# Editing a nanobody against excinuclease ABC subunit C

The target, from Roseivirga excinuclease ABC subunit C: MAYGGSVYILTNKNKTTLYTGVTSDLGARLRQHRNKAFPNSFTARYNLTVLVYMEHFSSIEEAIQREKAIKAKTRANKEKLIDSVNPNWDDLANEVLNW

The starting nanobody: QVQLVESGGGLVQPGGSLRLSCAASGSDYIVLSSGWYRQAPGKQRELVAHITGGGSTNYADSVKGRFTISRDNAKNTVYLQMNSLKPEDTAVYYCNERTLKRAPSSSRWVLAPPSWGQGTQVTVSS

Here is the predicted structure of the unmutated complex.
Amino acid sequence: MAYGGSVYILTNKNKTTLYTGVTSDLGARLRQHRNKAFPNSFTARYNLTVLVYMEHFSSIEEAIQREKAIKAKTRANKEKLIDSVNPNWDDLANEVLNW
Amino acid sequence: QVQLVESGGGLVQPGGSLRLSCAASGSDYIVLSSGWYRQAPGKQRELVAHITGGGSTNYADSVKGRFTISRDNAKNTVYLQMNSLKPEDTAVYYCNERTLKRAPSSSRWVLAPPSWGQGTQVTVSS
């Protein structure tokens, strides 16, 4: 996509840690997470490679505002958001990488 | 919302073949992935085959080399070609799609709950 941005939530295998991010290219960002391109990053240190949630916007500014809103949520409210559309917490990464 | 209808099930002898179809209808969605699952009596539903919108496939070990998933985007239809069928393949087969839906009056695309068909029976019996 030439424009826009995505908001996403990652977790680890045991689903104990959540990470909210925003990016202009979700596929590229997920490949970076899988390859541990930044080994000292939070997501690399905690093995946050499981994509459980995403939204896409035509504007990166809208995505940034949504990321802030999601980051402000409690853990319980982030879980409710994920559960509403991905109740099994399936890993969505492969679907998005080839999108 | 996406509506899914499976077809192509039936009774077949061991070693035979069937082709299942999953026709999708609806508007204002993008398919992220499609899959075939099966459930035998008294067992849990299990993944059989999965295909992403970009064409990457994945299969359960029990069906590799015998089953092929494919997608015809012009027809919004996903297929499961089942060859060399065995009695243990007997089950109700369900198709599933994971989609993004367009939020009303907006440029935002959001993940929708997975969509499921009603299922089609496959019976492999001598």
């Amino acid at each position: 996509m030439a424009y826009g941005g995505s908001v996403y939530i990652l977790t680890n295998k045991n689903k104990t840690t959540l990470y909210t991010g925003v990016t202009s290219d979700l596929g590229a960002r997920l490949r970076q997470h899988r390859n541990k391109a930044f080994p000292n990053s939070f997501t690399a240190r905690y093995n946050l490679t499981v994509l459980v949630y995403m939204e896409h916007f035509s504007s990166i500014e809208e995505a940034i505002q949504r990321e802030k809103a999601i980051k402000a949520k409690t853990r319980a409210n982030k879980e409710k958001l994920i559960d509403s559309v991905n109740p099994n917490w399936d890993d969505l990464a492969n679907e998005v990488l080839n999108w | 919302q996406v509506q899914l209808v499976e077809s192509g099930g039936g009774l077949v002898q061991p070693g035979g073949s069937l082709r299942l179809s999953c026709a999708a209808s609806g508007s204002d969605y993008i398919v992220l992935s499609s899959g075939w699952y099966r459930q035998a009596p008294g067992k849990q539903r299990e993944l059989v085959a999965h295909i992403t919108g970009g064409g990457s496939t994945n299969y359960a070990d029990s069906v590799k080399g015998r089953f092929t998933i494919s997608r015809d985007n012009a027809k919004n239809t996903v297929y499961l070609q089942m060859n060399s069928l065995k009695p243990e393949d007997t089950a109700v087969y369900y198709c599933n799609e994971r989609t993004l839906k367009r939020a009303p009056s907006s440029s935002r695309w959001v993940l929708a709950p997975p969509s499921w068909g009603q299922g089609t029976q496959v019976t492999v019996s001598s």

Residues are numbered sequentially along each chain, not by an antibody scheme. All structures and binding outcomes here come from computation rather than measurement.

The site includes a target strand running from Val52 to Phe57, a patch around Val85 and Leu92, and the chain's end, including Glu95 and Trp99. The nanobody's CDR3 lies along the strand and over the patch, while CDR1 and CDR2 meet the chain's end. Each mutant is compared with the working design, the best so far.

## The Val85 patch

As for Leu111→Phe/Pro113→Phe, the binder is predicted to end up binding far worse. Both original residues rest against the target's Val85, and Leu111 also reaches its Leu92. The mutant has no reliable pose. Phenylalanine suits greasy surfaces, but these rings may need more room than this one offers.

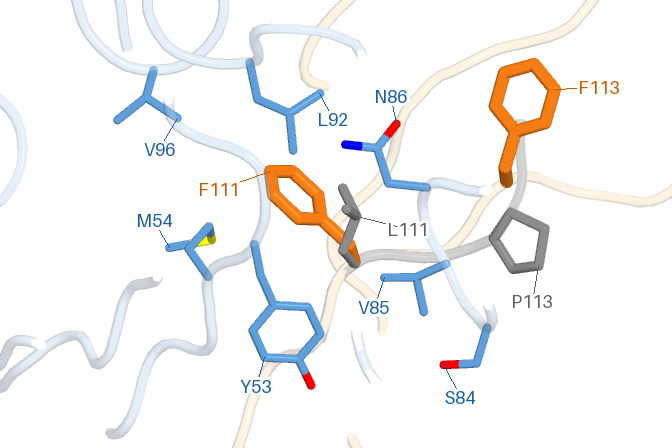
Leu111→Phe/Pro113→Phe near the target's Met54, Val85 and Leu92, with old side chains gray, new ones orange and target residues blue. Throughout, dashed lines are the polar contacts of just the one model drawn; the text goes by what most predictions agree on, which may be fewer bonds.

With Leu111→Tyr/Ala112→Leu, binding is expected to decrease sharply. Ala112 only grazes the target's Val85, so both edits add bulk around the same patch. No convincing complex forms, and crowding is again a plausible cause.

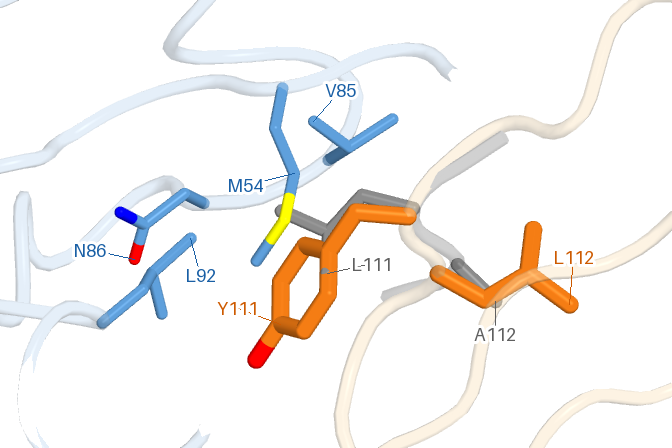
Leu111→Tyr/Ala112→Leu beside the target's Met54, Val85 and Leu92.

## The strand edge and the chain's end

Against the working design, Ile30→Leu/Trp109→Asn lowers predicted affinity. Ile30 brushes the target's Trp99, while Trp109 shares a backbone hydrogen bond with its His56. Asparagine could make that bond too, so the old contacts don't explain why the pose becomes uncertain.

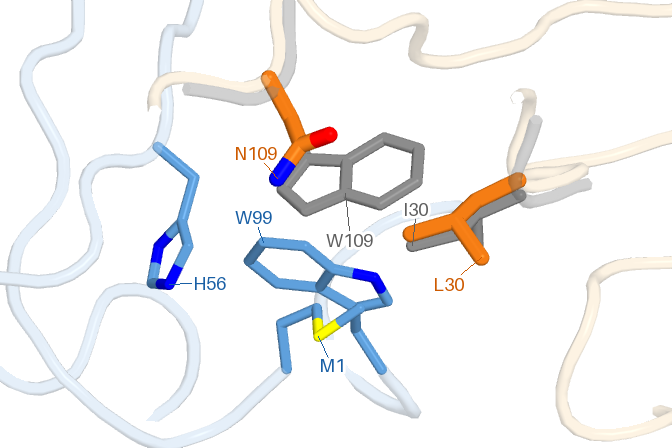
Ile30→Leu/Trp109→Asn with the target's Met1, His56 and Trp99.

As for Ile30→Tyr/Thr52→His, the modelled binding ends up worse. Thr52 sits at the fringe of the target's Asn94, Glu95 and Asn98. Both lightly engaged positions receive rings, which may be hard to fit, but the placement is too uncertain to tell.

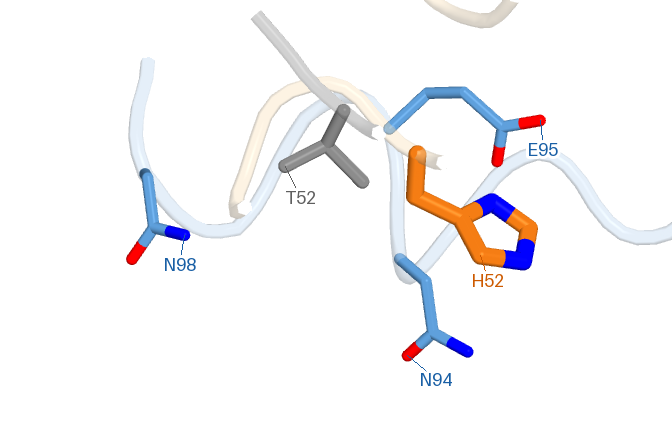
Thr52→His near the target's Asn94, Glu95 and Asn98.

With Trp109→His/Ala112→Gln, binding is expected to increase. His109 keeps the backbone bond to the target's His56, and Gln112 still only skims Val85. The gains lie elsewhere: the binder's Arg98 adds a salt bridge to Glu95, and its Ser107 settles against Ser58, bonding to that residue's backbone. CDR3 may be seating better, though neither edit can be credited alone. Both enter the working design.

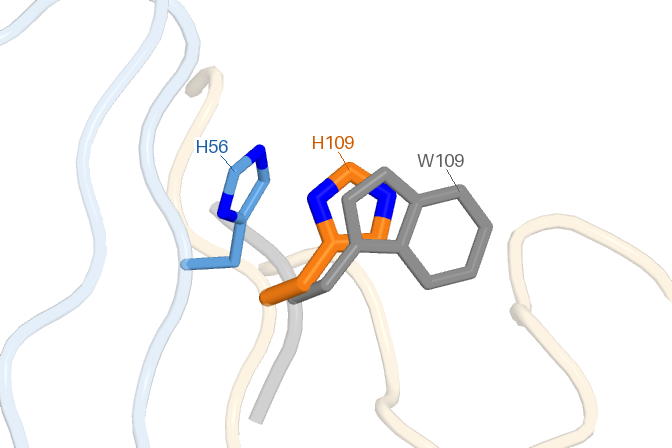
Trp109→His beside the target's His56.

## The acidic residues

Relative to this new baseline, Ser33→Gly/Arg108→Asp greatly lowers predicted affinity. Arg108 forms a salt bridge with the target's Glu55. Asp108 still leans on Phe57, but puts a negative charge beside that glutamate, which probably outweighs removing a positive charge near the target's Arg66. Gly33 bonds to Glu95 through its backbone but loses serine's packing. The binder's Val110 and Leu111 also give up contacts with the strand.

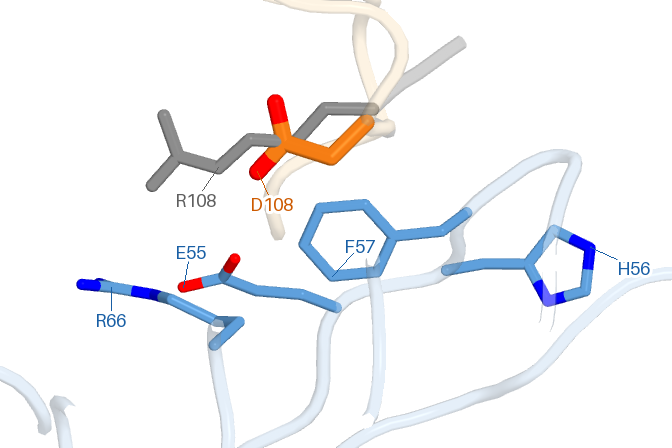
Arg108→Asp among the target's Glu55, Phe57 and Arg66.

As for Arg98→Tyr/Arg108→Leu, the binder is predicted to bind far worse. Arg98 pairs with the target's Asp90 and Glu95, and Arg108 with its Glu55. Neutral replacements cannot make these salt bridges, a likely reason that no dependable pose emerges.

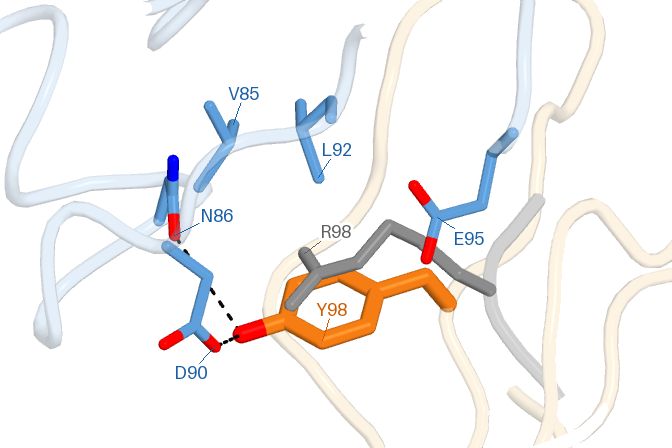
Arg98→Tyr near the target's Asp90, Leu92 and Glu95.

## Around Met54 and Trp99

With Leu32→Arg/Leu111→Lys, binding is expected to fall steeply. Leu32 lies against the target's Trp99, while Leu111 covers Val85 and Leu92 and bonds to the backbone of Met54. The mutant finds no settled position. Although the target has acids nearby, these spots are nonpolar, and burying charges there is probably costly.

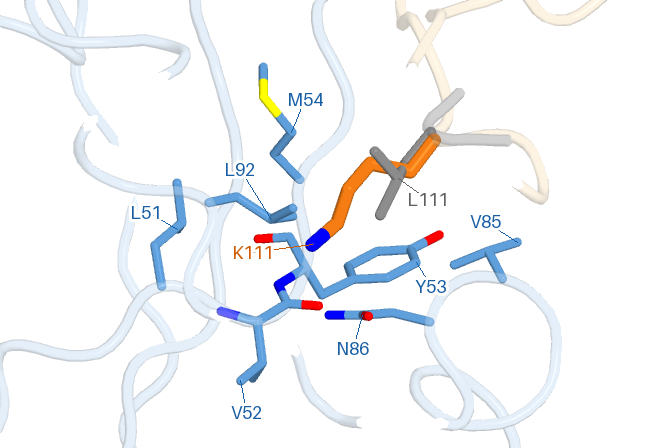
Leu111→Lys, overlaid on the earlier design's pose, near the target's Met54, Val85 and Leu92.

Against the working design, Leu100→Ile sharply lowers predicted affinity. Leu100 nestles against the target's Met54 and Trp99, and this edit alone leaves the pose in doubt. Isoleucine is the same size and similarly greasy, but branches closer to the backbone. Shape therefore seems to matter here, for either the contact or the loop's conformation.

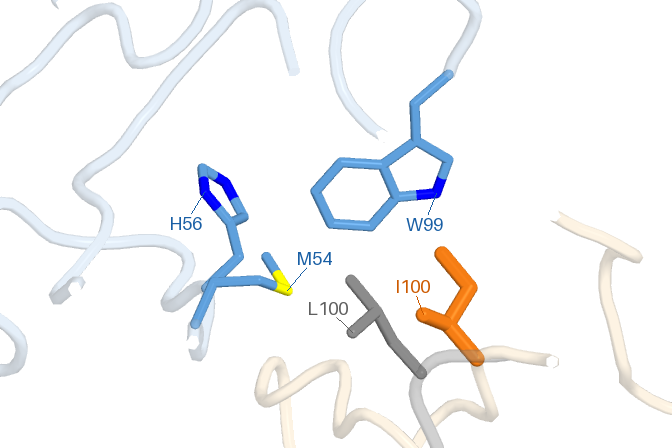
Leu100→Ile beside the target's Met54, His56 and Trp99.

## Outside the contact surface

As for Thr57→Ile/Ala103→Val, the binder ends up with better predicted binding. Neither position touches the target consistently, before or after, so the contacts offer no explanation. Both edits are carried forward.

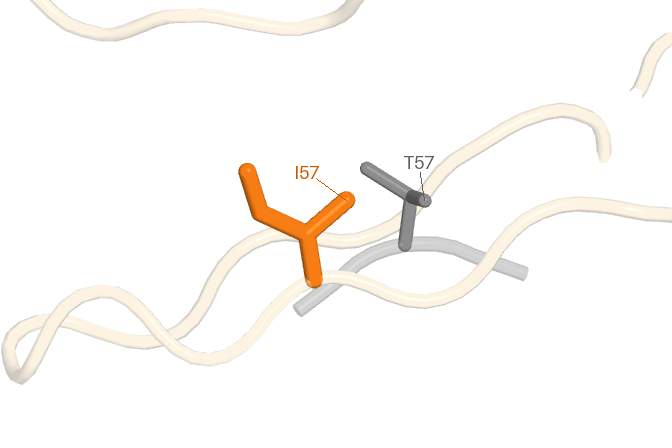
Thr57→Ile, with no target residue close enough to be drawn.

## Around Glu95

With Ser33→Lys/Arg98→Tyr, binding is expected to drop a long way. Ser33 hydrogen-bonds to the target's Glu95, and Arg98 bridges Glu95 and Asp90. Lysine supplies a positive charge, yet no trustworthy pose results. It may be too long for serine's place, or unable to replace the arginine's bridges.

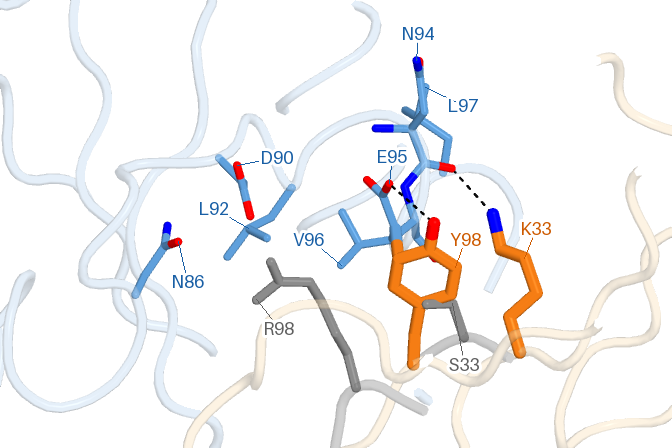
Ser33→Lys/Arg98→Tyr near the target's Asp90, Leu92 and Glu95.

Compared with the working design, Arg98→Asp/Leu111→Ile lowers computed affinity. Asp98 trades the salt bridges for a like charge beside the target's Glu95, and the binder's Ser33 and Thr52 lose contacts with that glutamate. Ile111 keeps the backbone bond to Met54 and most of leucine's packing, but lets go of Val85. Some new packing appears elsewhere, apparently too little to compensate. The charge reversal is the likelier cause, though it is not tested alone.

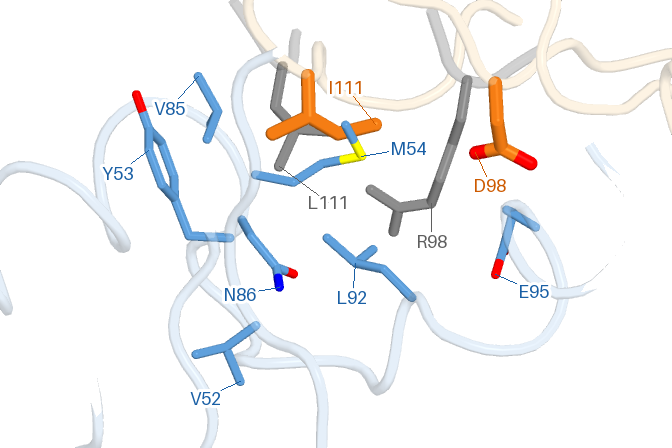
Arg98→Asp/Leu111→Ile with the target's Met54, Val85, Leu92 and Glu95.

## Along CDR3

As for His109→Tyr/Pro113→Glu, the binder is predicted to bind about as well as before. Tyr109 preserves both the bond and the packing with the target's His56. Glu113, which has the backbone NH that proline lacks, bonds to Val85's backbone and also touches Pro87. Meanwhile the binder's Leu32 and Leu111 lose packing on Val96 and Met54, respectively, perhaps cancelling the gain. The working design stays unchanged.

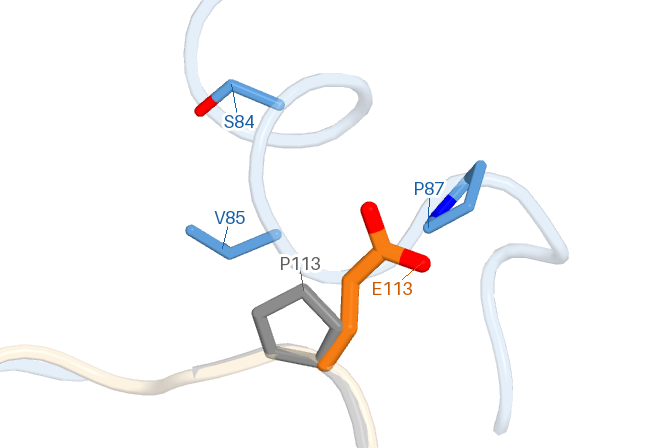
Pro113→Glu beside the target's Ser84, Val85 and Pro87.

With Val110→Ser/Leu111→Phe, binding is expected to decrease sharply. Val110 rests on the target's Glu55, and Leu111 fits among its Tyr53, Met54, Val85 and Leu92. As with the earlier rings at 111, no firm pose appears. That suggests limited room, although serine's smaller packing surface could contribute.

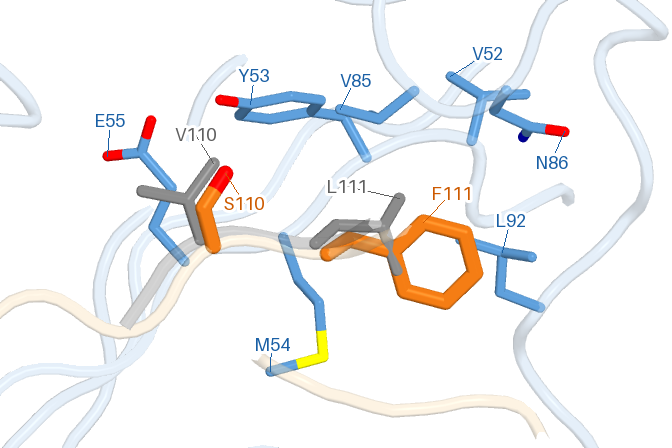
Val110→Ser/Leu111→Phe near the target's Tyr53, Glu55, Val85 and Leu92.

With the working design as the baseline, Pro114→Glu raises predicted affinity. Pro114 hardly reaches the target's Val85. Glu114 sits near the like-charged Asp90, and the binder's Leu111 loses its packing on Met54, so the contacts don't account for the gain. Replacing proline may let the loop relax. The edit joins the working design.

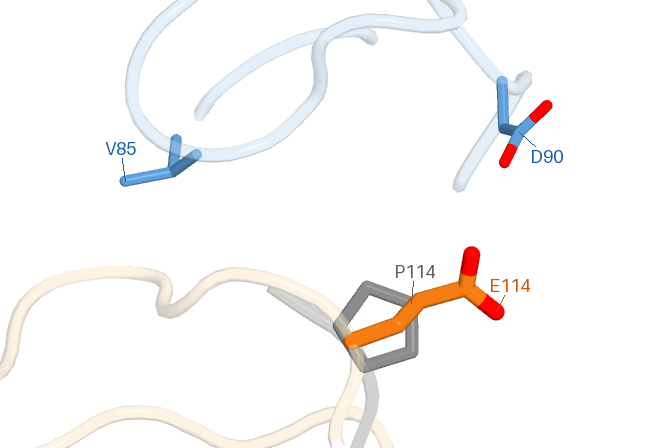
Pro114→Glu near the target's Val85 and Asp90.

## The CDR1 surface

As for Ile30→Trp/Leu32→Phe, the modelled binding ends up far worse. Position 30 shifts from the target's Met1 to its His56. Phe32 keeps leucine's contacts with Met54 and Trp99 and spreads onto Leu92, Glu95 and Val96. However, the binder's Ser33 loses its hydrogen bond to Glu95, and His109 and Leu111 lose packing along the strand. The larger rings may gain contact by displacing their neighbors.

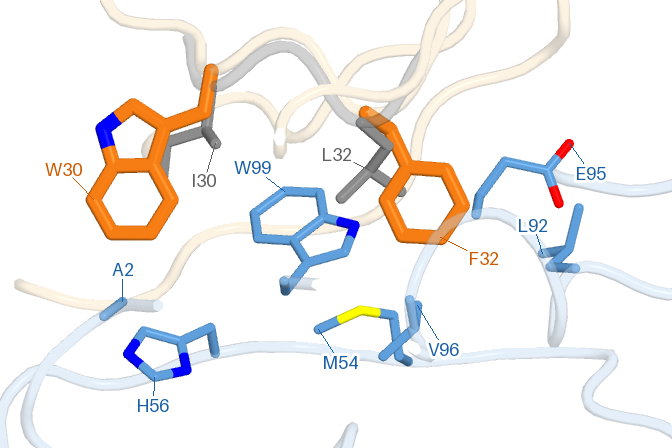
Ile30→Trp/Leu32→Phe among the target's Met54, His56, Glu95 and Trp99.

## What this target wants

The best design carries Thr57→Ile/Ala103→Val/Trp109→His/Ala112→Gln/Pro114→Glu. It has a confidently modelled interface and is predicted to bind far better than the starting nanobody.

Its sequence: QVQLVESGGGLVQPGGSLRLSCAASGSDYIVLSSGWYRQAPGKQRELVAHITGGGSINYADSVKGRFTISRDNAKNTVYLQMNSLKPEDTAVYYCNERTLKRVPSSSRHVLQPESWGQGTQVTVSS

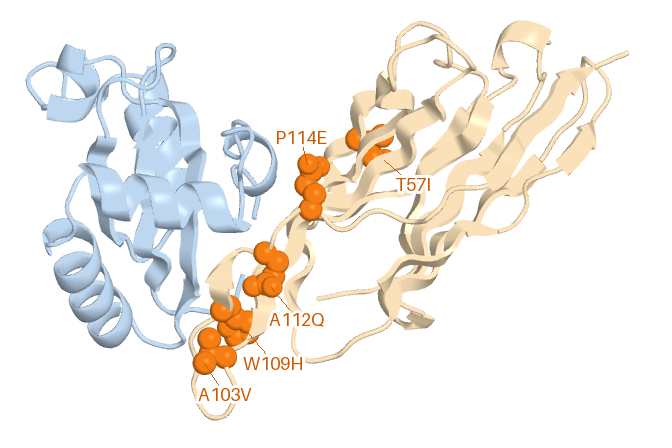
The final complex, with the target pale blue, the binder pale orange and side chains that differ from the start as orange spheres.

The predictions favor keeping the central contacts and editing around them. On the binder, that means leucine at 32 and 100 against the target's Met54 and Trp99, and at 111 against its Tyr53, Val85 and Leu92. They favor Arg98 facing the target's Asp90 and Glu95, Arg108 facing its Glu55, and a small hydrogen-bonding serine at 33 beside Glu95. Binder positions 109 and 111 hold the target's strand through backbone bonds, and 109 accommodates histidine, tyrosine or tryptophan.

The changes to avoid are rings or charges at 32 and 111, loss of either arginine's positive charge, and isoleucine at 100. Of these, only the last is tested alone, so the others remain inferences from paired edits.